Side-chain replacements in a nanobody designed against a Pantoea HicB antitoxin

The target was a HicB family antitoxin from a Pantoea type II toxin-antitoxin system, or possibly one domain of it. The site consisted mainly of β-strands bearing nonpolar and small residues, together with several acidic side chains and neighbouring loops and helices.

Target sequence: MLYYGVVEIDHDKTASGYFPGITGCIFAGNDMREALQDAESALNAHFELMAEKGLSIPEANDIPDIDSGDYGESGLKVVMICVDIDITKYLGKSERINITMPHLLIEKIDRAVGQDSRYTSRSHFIAEAARKELSHR

Starting nanobody sequence: QVQLVESGGGLVQAGGSLRLSCAASGSTFSILMDGWYRQAPGKERELVAAISKGGLVKYYADSVKGRFTISRDNAKNTVYLQMNSLKPEDTAVYYCAAIASGSSNTYWGQGTQVTVSS

In silico complex, binder last:
């Protein structure tokens, strides 16, 4: 799921920011690379804590409305970042479910699992396909 | 390595004001991001306000917008939280937090009590 953050970049390349609409998630780094790593870590830590408390993971926020013109006089930059987080690990523990599928579709899935090391099982294939479909809606 | 010391808490009547300060000290460092958190009895710690190193990116919780103002003085390594129009619901222990250069960890102060009487 995509989350948009707002980052200030200082003259010495240090970066600091937060995610609008995601309460309590701040991050920083000695450069943008470190700040992006901290941002991803901060989101995952925040969502892990929310999941432990049984709280709902926030919906993806909209693109922040930032105006870089307000910052030009200071010589500092304000930029938007986008972080993609796999939230499926925070949706709950795996559950066994029973489903019905067309016979030939099952055979195609099983062949794909046997031919592609990215997939470890029929269940893994189906879960991955569901994630992709949900991320496009 | 980095020590944060809060001050300025206390007892105040509803509608009153307090100014919290958080002074950072320690070995060679630069404070990259500062935040004020609060924790009321029986509740989880929540982020109240945050400020970037240059002060251009600021966050306020909806419950404090228009009443609280975060600022910083980089020459003094100090962050401030001006709290106006205080309500009994603002009663909590207020914690300063910072992310410093050379560390991925968040540093925390010991906390300062703010009590707002009705």
């Amino acid at each position: 799921m995509l989350y948009y953050g707002v980052v200030e970049i200082d003259h010495d390349k240090t970066a600091s920011g937060y995610f609008p609409g995601i309460t309590g998630c701040i991050f920083a780094g000695n450069d943008m690379r470190e700040a992006l790593q901290d941002a991803e870590s901060a989101l995952n830590a925040h969502f892990e804590l929310m999941a432990e408390k049984g709280l709902s993971i926030p919906e993806a926020n909209d693109i922040p409305d930032i105006d870089s013109g307000d910052y030009g006089e200071s010589g500092l930059k304000v930029v938007m970042i986008c972080v993609d987080i796999d939230i499926t690990k925070y949706l709950g523990k795996s559950e066994r479910i029973n489903i019905t599928m067309p016979h030939l579709l099952i055979e195609k899935i099983d062949r794909a699992v046997g031919q592609d090391s990215r997939y470890t099982s029929r269940s893994h294939f189906i879960a991955e396909a569901a994630r992709k479909e949900l991320s496009h809606r | 390595q980095v020590q944060l010391v809060e001050s300025g808490g206390g007892l105040v009547q509803a509608g009153g004001s307090l100014r919290l300060s958080c002074a950072a000290s320690g070995s060679t460092f630069s404070i990259l991001m500062d935040g004020w958190y609060r924790q009321a009895p029986g509740k989880e710690r929540e982020l109240v306000a945050a400020i970037s190193k240059g002060g251009l990116v600021k966050y306020y919780a909806d419950s404090v917008k228009g009443r609280f103002t975060i600022s910083r003085d980089n020459a003094k390594n100090t962050v401030y939280l001006q709290m106006n129009s205080l309500k009994p619901e603002d009663t909590a222990v207020y914690y300063c937090a910072a992310i410093a250069s050379g560390s991925s960890n968040t540093y925390w102060g010991q906390g300062t009590q703010v009590t707002v009487s009705s």

All structures and binding outcomes described here were computed, not measured. Residues were numbered sequentially along each chain, not by an antibody scheme. In each round, a script made replacements in the reference, meaning the best binder so far, initially the starting nanobody.

Round 1. For the Leu32Ser variant, binding was expected to be weaker than the reference's. In CDR1, Leu32 had rested against target Thr14, Ala28 and Gly29. Serine kept the backbone hydrogen bond to target Ser16 but lost that packing, probably because it was too small and polar to cover the patch.

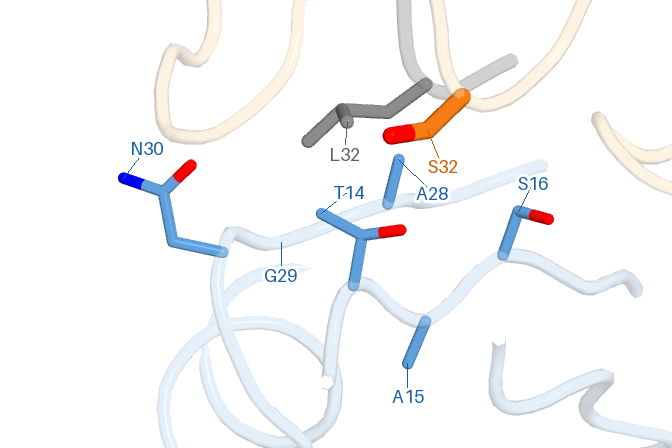
Leu32Ser near target Thr14, Ser16, Ala28 and Gly29, with the old side chain gray, the new one orange and target residues blue. Only one of the repeated predictions is pictured each time, with dashes for its possible hydrogen bonds; some don't hold up in repeat predictions, and the text doesn't count them.

Round 2. Against the reference, Leu32Phe + Gly54Tyr + Leu56Gln + Ile99Asp was predicted to give a far poorer binder. No reliable pose emerged. Leu56 in CDR2 had contacted target Glu8, Tyr71, Leu76 and Val78, and Ile99 in CDR3 had covered target Ile26, Phe27 and Ala28. Polar replacements plausibly suited these largely nonpolar surfaces badly, although no single cause was isolated.

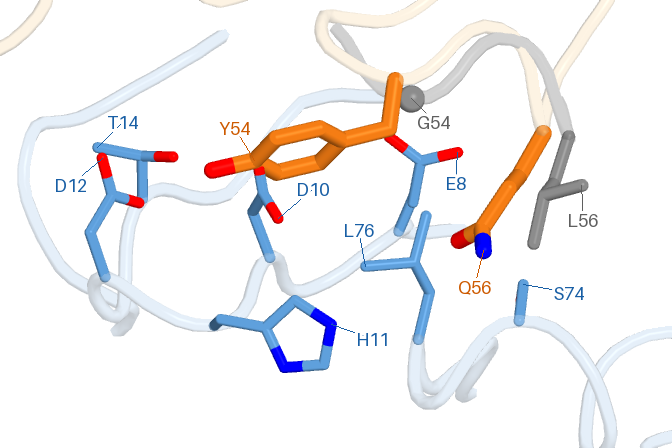
Leu56Gln and Gly54Tyr overlaid on the earlier pose, near target Glu8, Asp10 and Leu76.

Round 3. After Leu32Ile + Val57Glu + Ser101Asp + Ser104Ala, the binder was predicted to hold the target far more loosely than the reference did. It could not be placed with confidence. Val57 in CDR2 had nestled among target Val6, Glu8, Tyr18 and Val78, so glutamate may have buried a charge beside another acid. The two serines had only grazed the target.

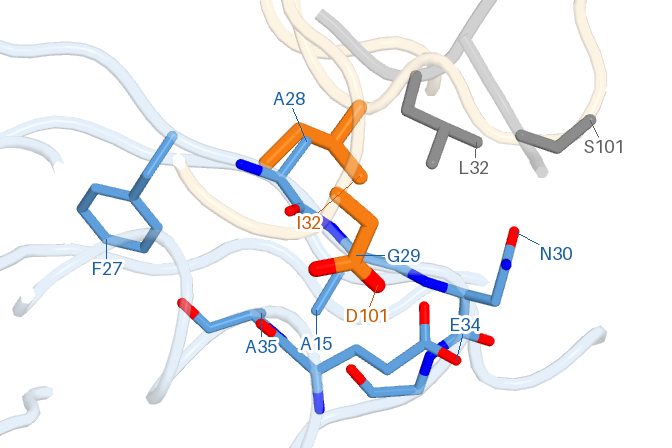
Leu32Ile and Ser101Asp overlaid on the earlier pose, near target Ala28, Asn30 and Glu34.

Round 4. Benchmarked against the reference, Leu32Phe + Val57Ala + Ile99Gln + Ser101Gly ranked far lower for predicted binding. Without a trustworthy pose, its contacts were unknown. Three aliphatic packing residues had become larger, smaller or polar at once, and any of these changes could have spoiled the fit.

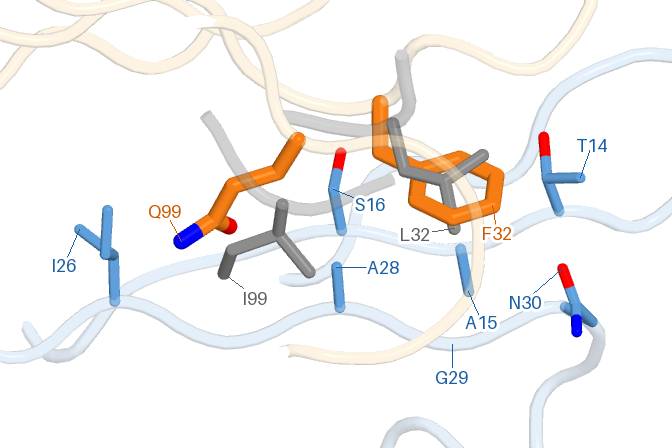
Leu32Phe and Ile99Gln near target Thr14, Ile26 and Ala28.

Round 5. For Gly55Thr + Tyr59Trp + Ile99Val + Gly102Asn, binding was expected to be weaker than the reference's. Tryptophan preserved the contact with target Tyr18, but the shorter Val99 reached only Ala28, giving up Ile26 and Phe27. Binder positions 55 and 53 also lost backbone hydrogen bonds to target Glu8, perhaps because threonine restricted a turn that glycine had allowed.

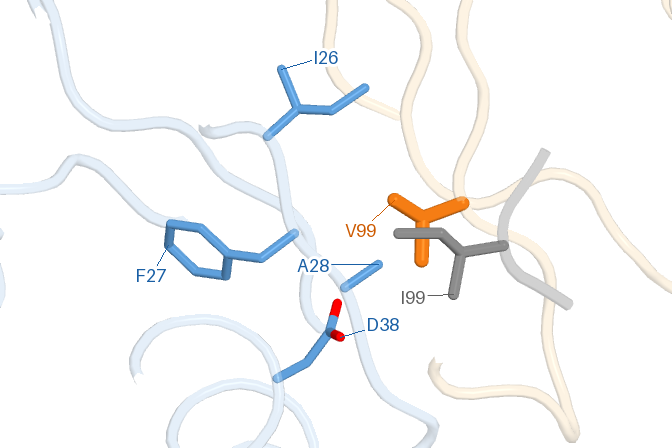
Ile99Val near target Ile26, Phe27 and Ala28.

Round 6. Lys53His was predicted to leave binding essentially unchanged from the reference, and was not adopted. This CDR2 lysine had formed salt bridges with target Asp10 and Asp12. Histidine lost both but hydrogen-bonded to Asp10 and retained the bonds to Glu8, Thr14 and Ser16, suggesting that hydrogen bonding could stand in for charge here.

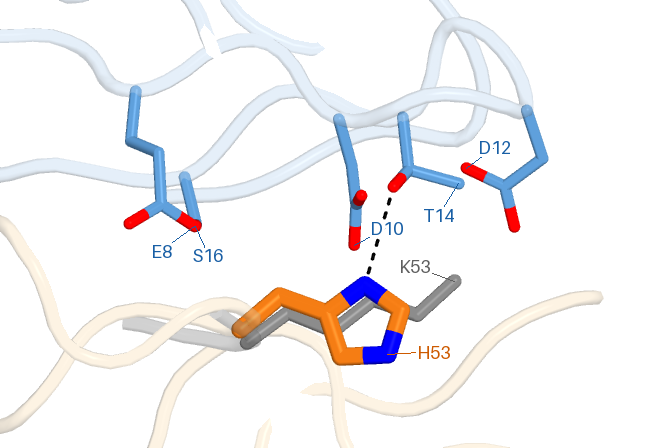
Lys53His near target Asp10, Asp12 and Thr14.

Round 7. After Leu32Ile + Ser52Thr + Ser104Thr, the modelled binder held on more loosely than the reference. Ile32 kept leucine's contacts, Thr52 in CDR2 kept the hydrogen bond to target Glu8 and added packing against Ser16, and Thr104 still only skimmed Asp38. Binder Val57 lost its contact with Glu8, but these small shifts did not clearly explain the decline.

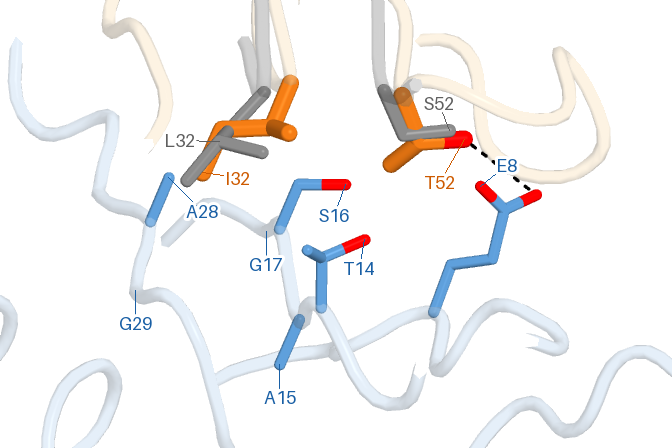
Leu32Ile and Ser52Thr near target Glu8, Ser16 and Ala28.

Round 8. Leu32Ile + Asp34Thr + Ser52Thr ranked higher than the reference for predicted binding and became the new reference. Thr52 again reached target Ser16, while Ile32 lost Gly29. Framework Leu47 gained contact with target Ile26, and Tyr59 in CDR2 packed against target Gly24 and hydrogen-bonded to its backbone. Binder Lys53 lost its Asp10 salt bridge and Thr14 hydrogen bond, and binder Glu44 stopped packing against target Lys53. The variant differed from that of round 7 only at positions 34 and 104. Position 34 in CDR1 had no persistent target contact before or after, so any benefit from removing its charge was presumably indirect.

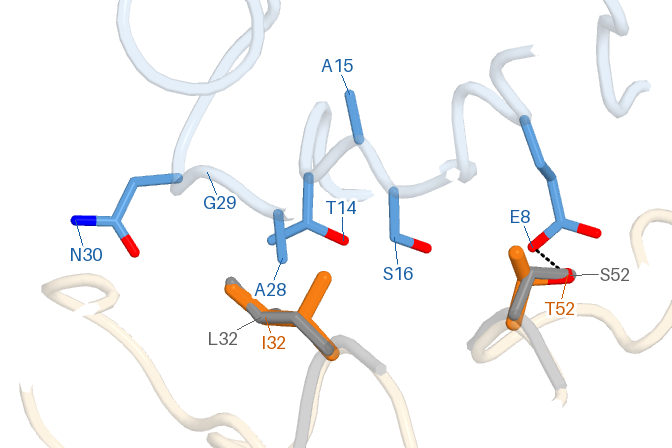
Leu32Ile and Ser52Thr near target Glu8, Thr14 and Ser16.

Round 9. For Ile99Leu + Ser101Asp + Gly102Leu, binding was expected to be much weaker than the reference's. No dependable complex was obtained. Ile99 and Ser101 had made only glancing contacts, whereas the Gly102 backbone had hydrogen-bonded to target Asn30. Bulk at 102, or another acid near an acidic surface, may have displaced CDR3.

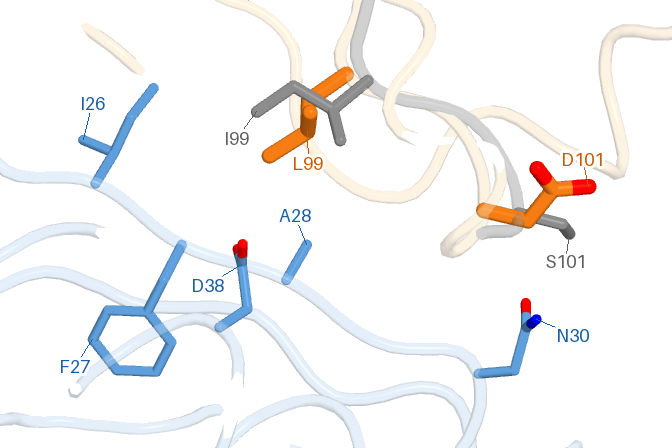
Ile99Leu and Ser101Asp near target Ile26, Asn30 and Asp38.

Round 10. Against the reference, Phe29Tyr + Ala50Gly + Gly102His was predicted to give a much poorer binder. Its placement was uncertain. Phe29 had merely brushed target Asp12, but glycine at 50 removed a methyl group that had met target Ile26. Histidine at 102 may also have hindered the backbone shape that reached target Asn30.

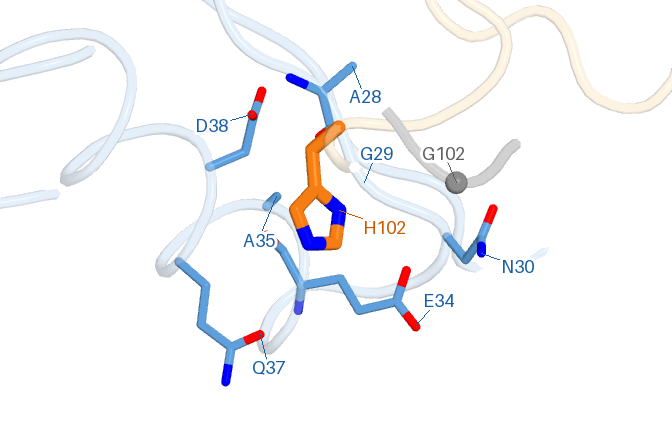
Gly102His overlaid on the earlier pose, near target Asn30, Glu34 and Asp38.

Round 11. After Ser103His, the binder was predicted to hold on more tightly than the reference, and the replacement was carried forward. This CDR3 serine had lacked any lasting target contact. Histidine lay against target Ile26 and hydrogen-bonded to its backbone, while binder Ser101 gained a hydrogen bond to target Glu34. The longer side chain apparently helped anchor the loop to the strand.

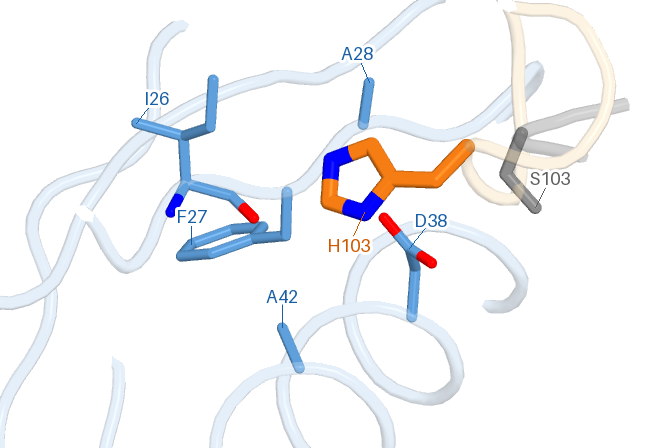
Ser103His near target Ile26, Phe27 and Asp38.

Round 12. Benchmarked against the reference, Thr52Ile + Lys53Asn + Leu56Tyr ranked far lower for computed binding. No convincing pose was found. Isoleucine lacked threonine's hydroxyl for bonding to target Glu8, asparagine could not form the salt bridge to Asp12, and tyrosine may have crowded Leu76 and Val78. Their separate effects remained unresolved.

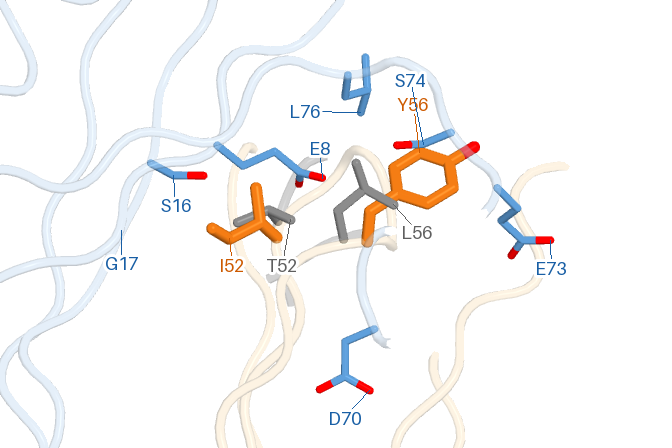
Leu56Tyr and Thr52Ile near target Glu8, Ser16 and Leu76.

Round 13. For Ala50Val + Tyr59Asp + Ser101Arg + Gly102Arg, binding was expected to be far weaker than the reference's. The complex could not be modelled reliably. Aspartate was unlikely to replace the ring of Tyr59 against target Tyr18, Gly24 and Ile26. The arginines may also have disrupted CDR3, where Gly102 had shared a backbone-to-backbone hydrogen bond with target Ala28.

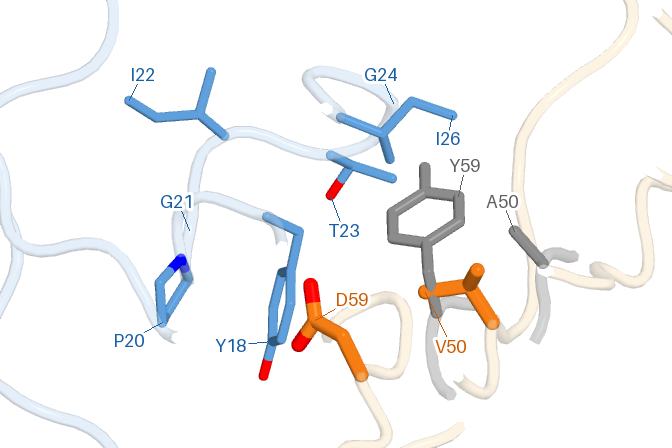
Tyr59Asp and Ala50Val near target Tyr18, Gly24 and Ile26.

Round 14. Ser101Gly was predicted to leave binding about level with the reference, and was not adopted. Glycine gave up packing against target Gly29 and the hydrogen bond to Glu34, while binder Ile32 gained contact with target Asn30. The serine's interactions therefore seemed dispensable or readily offset.

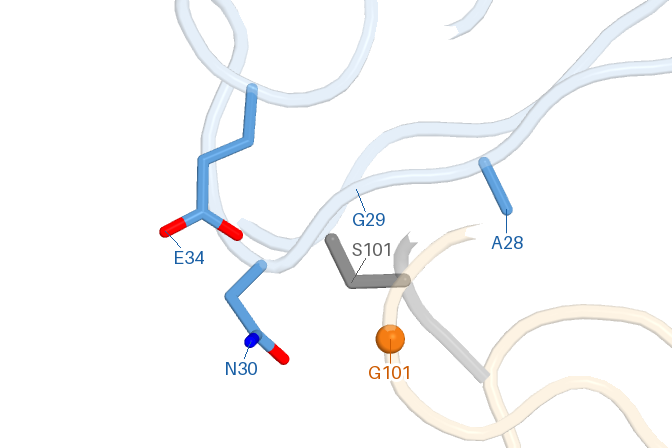
Ser101Gly near target Gly29, Asn30 and Glu34.

Round 15. After Ala50Val, the modelled binder held on about as tightly as the reference, which was retained. Although larger, valine in this CDR2 position made only marginal contact with target Ile26. Binder Met33 traded target Gly17 for Phe27, His103 gained contacts with target Asp38 and Ala42, and Tyr59 lost Ile26. Gains and losses appeared to cancel.

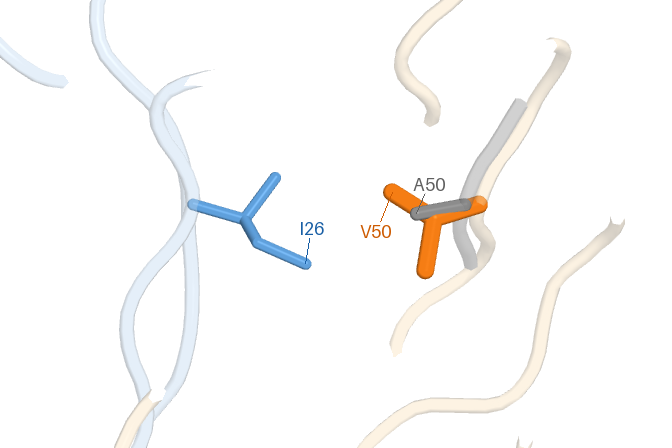
Ala50Val near target Ile26.

Round 16. Ala100Val + Ser101Gly + His103Ala + Thr106Ala ranked higher than the reference for predicted binding and was kept. Ala103 still lay against target Ile26, losing histidine's hydrogen bond there but bonding through its own backbone to target Asp38. Val100 and Gly101 touched the target only lightly, and position 106 remained without stable contact. Binder Ile32 gained target Asn30, while Ala50 and Ile99 lost packing against Ile26. CDR3 may have settled more favorably, but no one replacement could be credited.

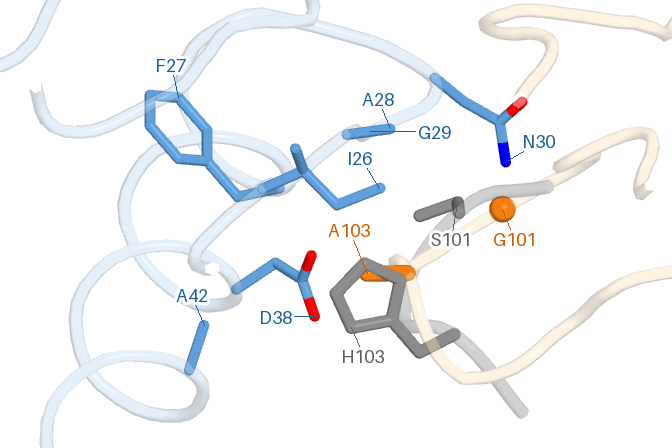
His103Ala and Ser101Gly near target Ile26, Gly29 and Asp38.

The round 16 design was the best overall, with a confidently modelled interface and far better predicted binding than the starting nanobody. It carried Leu32Ile + Asp34Thr + Ser52Thr + Ala100Val + Ser101Gly + Ser103Ala + Thr106Ala.

Final sequence: QVQLVESGGGLVQAGGSLRLSCAASGSTFSIIMTGWYRQAPGKERELVAAITKGGLVKYYADSVKGRFTISRDNAKNTVYLQMNSLKPEDTAVYYCAAIVGGASNAYWGQGTQVTVSS

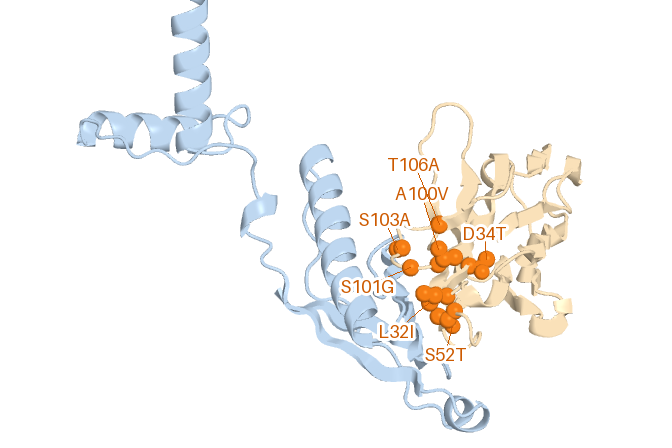
The whole final complex, with the target pale blue, the binder pale orange and side chains differing from the start as orange spheres.

Overall, the predictions favored a binder that surrounded target Glu8 with hydrogen bonds and covered the nearby nonpolar surfaces. The bonds came from a small hydroxyl side chain at binder position 52 and the backbone of residues 53 to 56, with glycines retained at 54 and 55 and either lysine or histidine tolerated at 53. Packing came from a branched aliphatic residue at 32, from Leu56 and Val57 near target Val78, and from Met33, Leu47 and aromatic Tyr59 around target Ile26. In CDR3, the favored designs kept Ile99 and Gly102 and reached Ile26 through position 103, using histidine or, alongside other loop changes, alanine. The predictions disfavored serine at 32. They also disfavored variants with polar or acidic replacements at 56, 57, 59 or 99, or larger residues at 102, although these were tested only in combinations.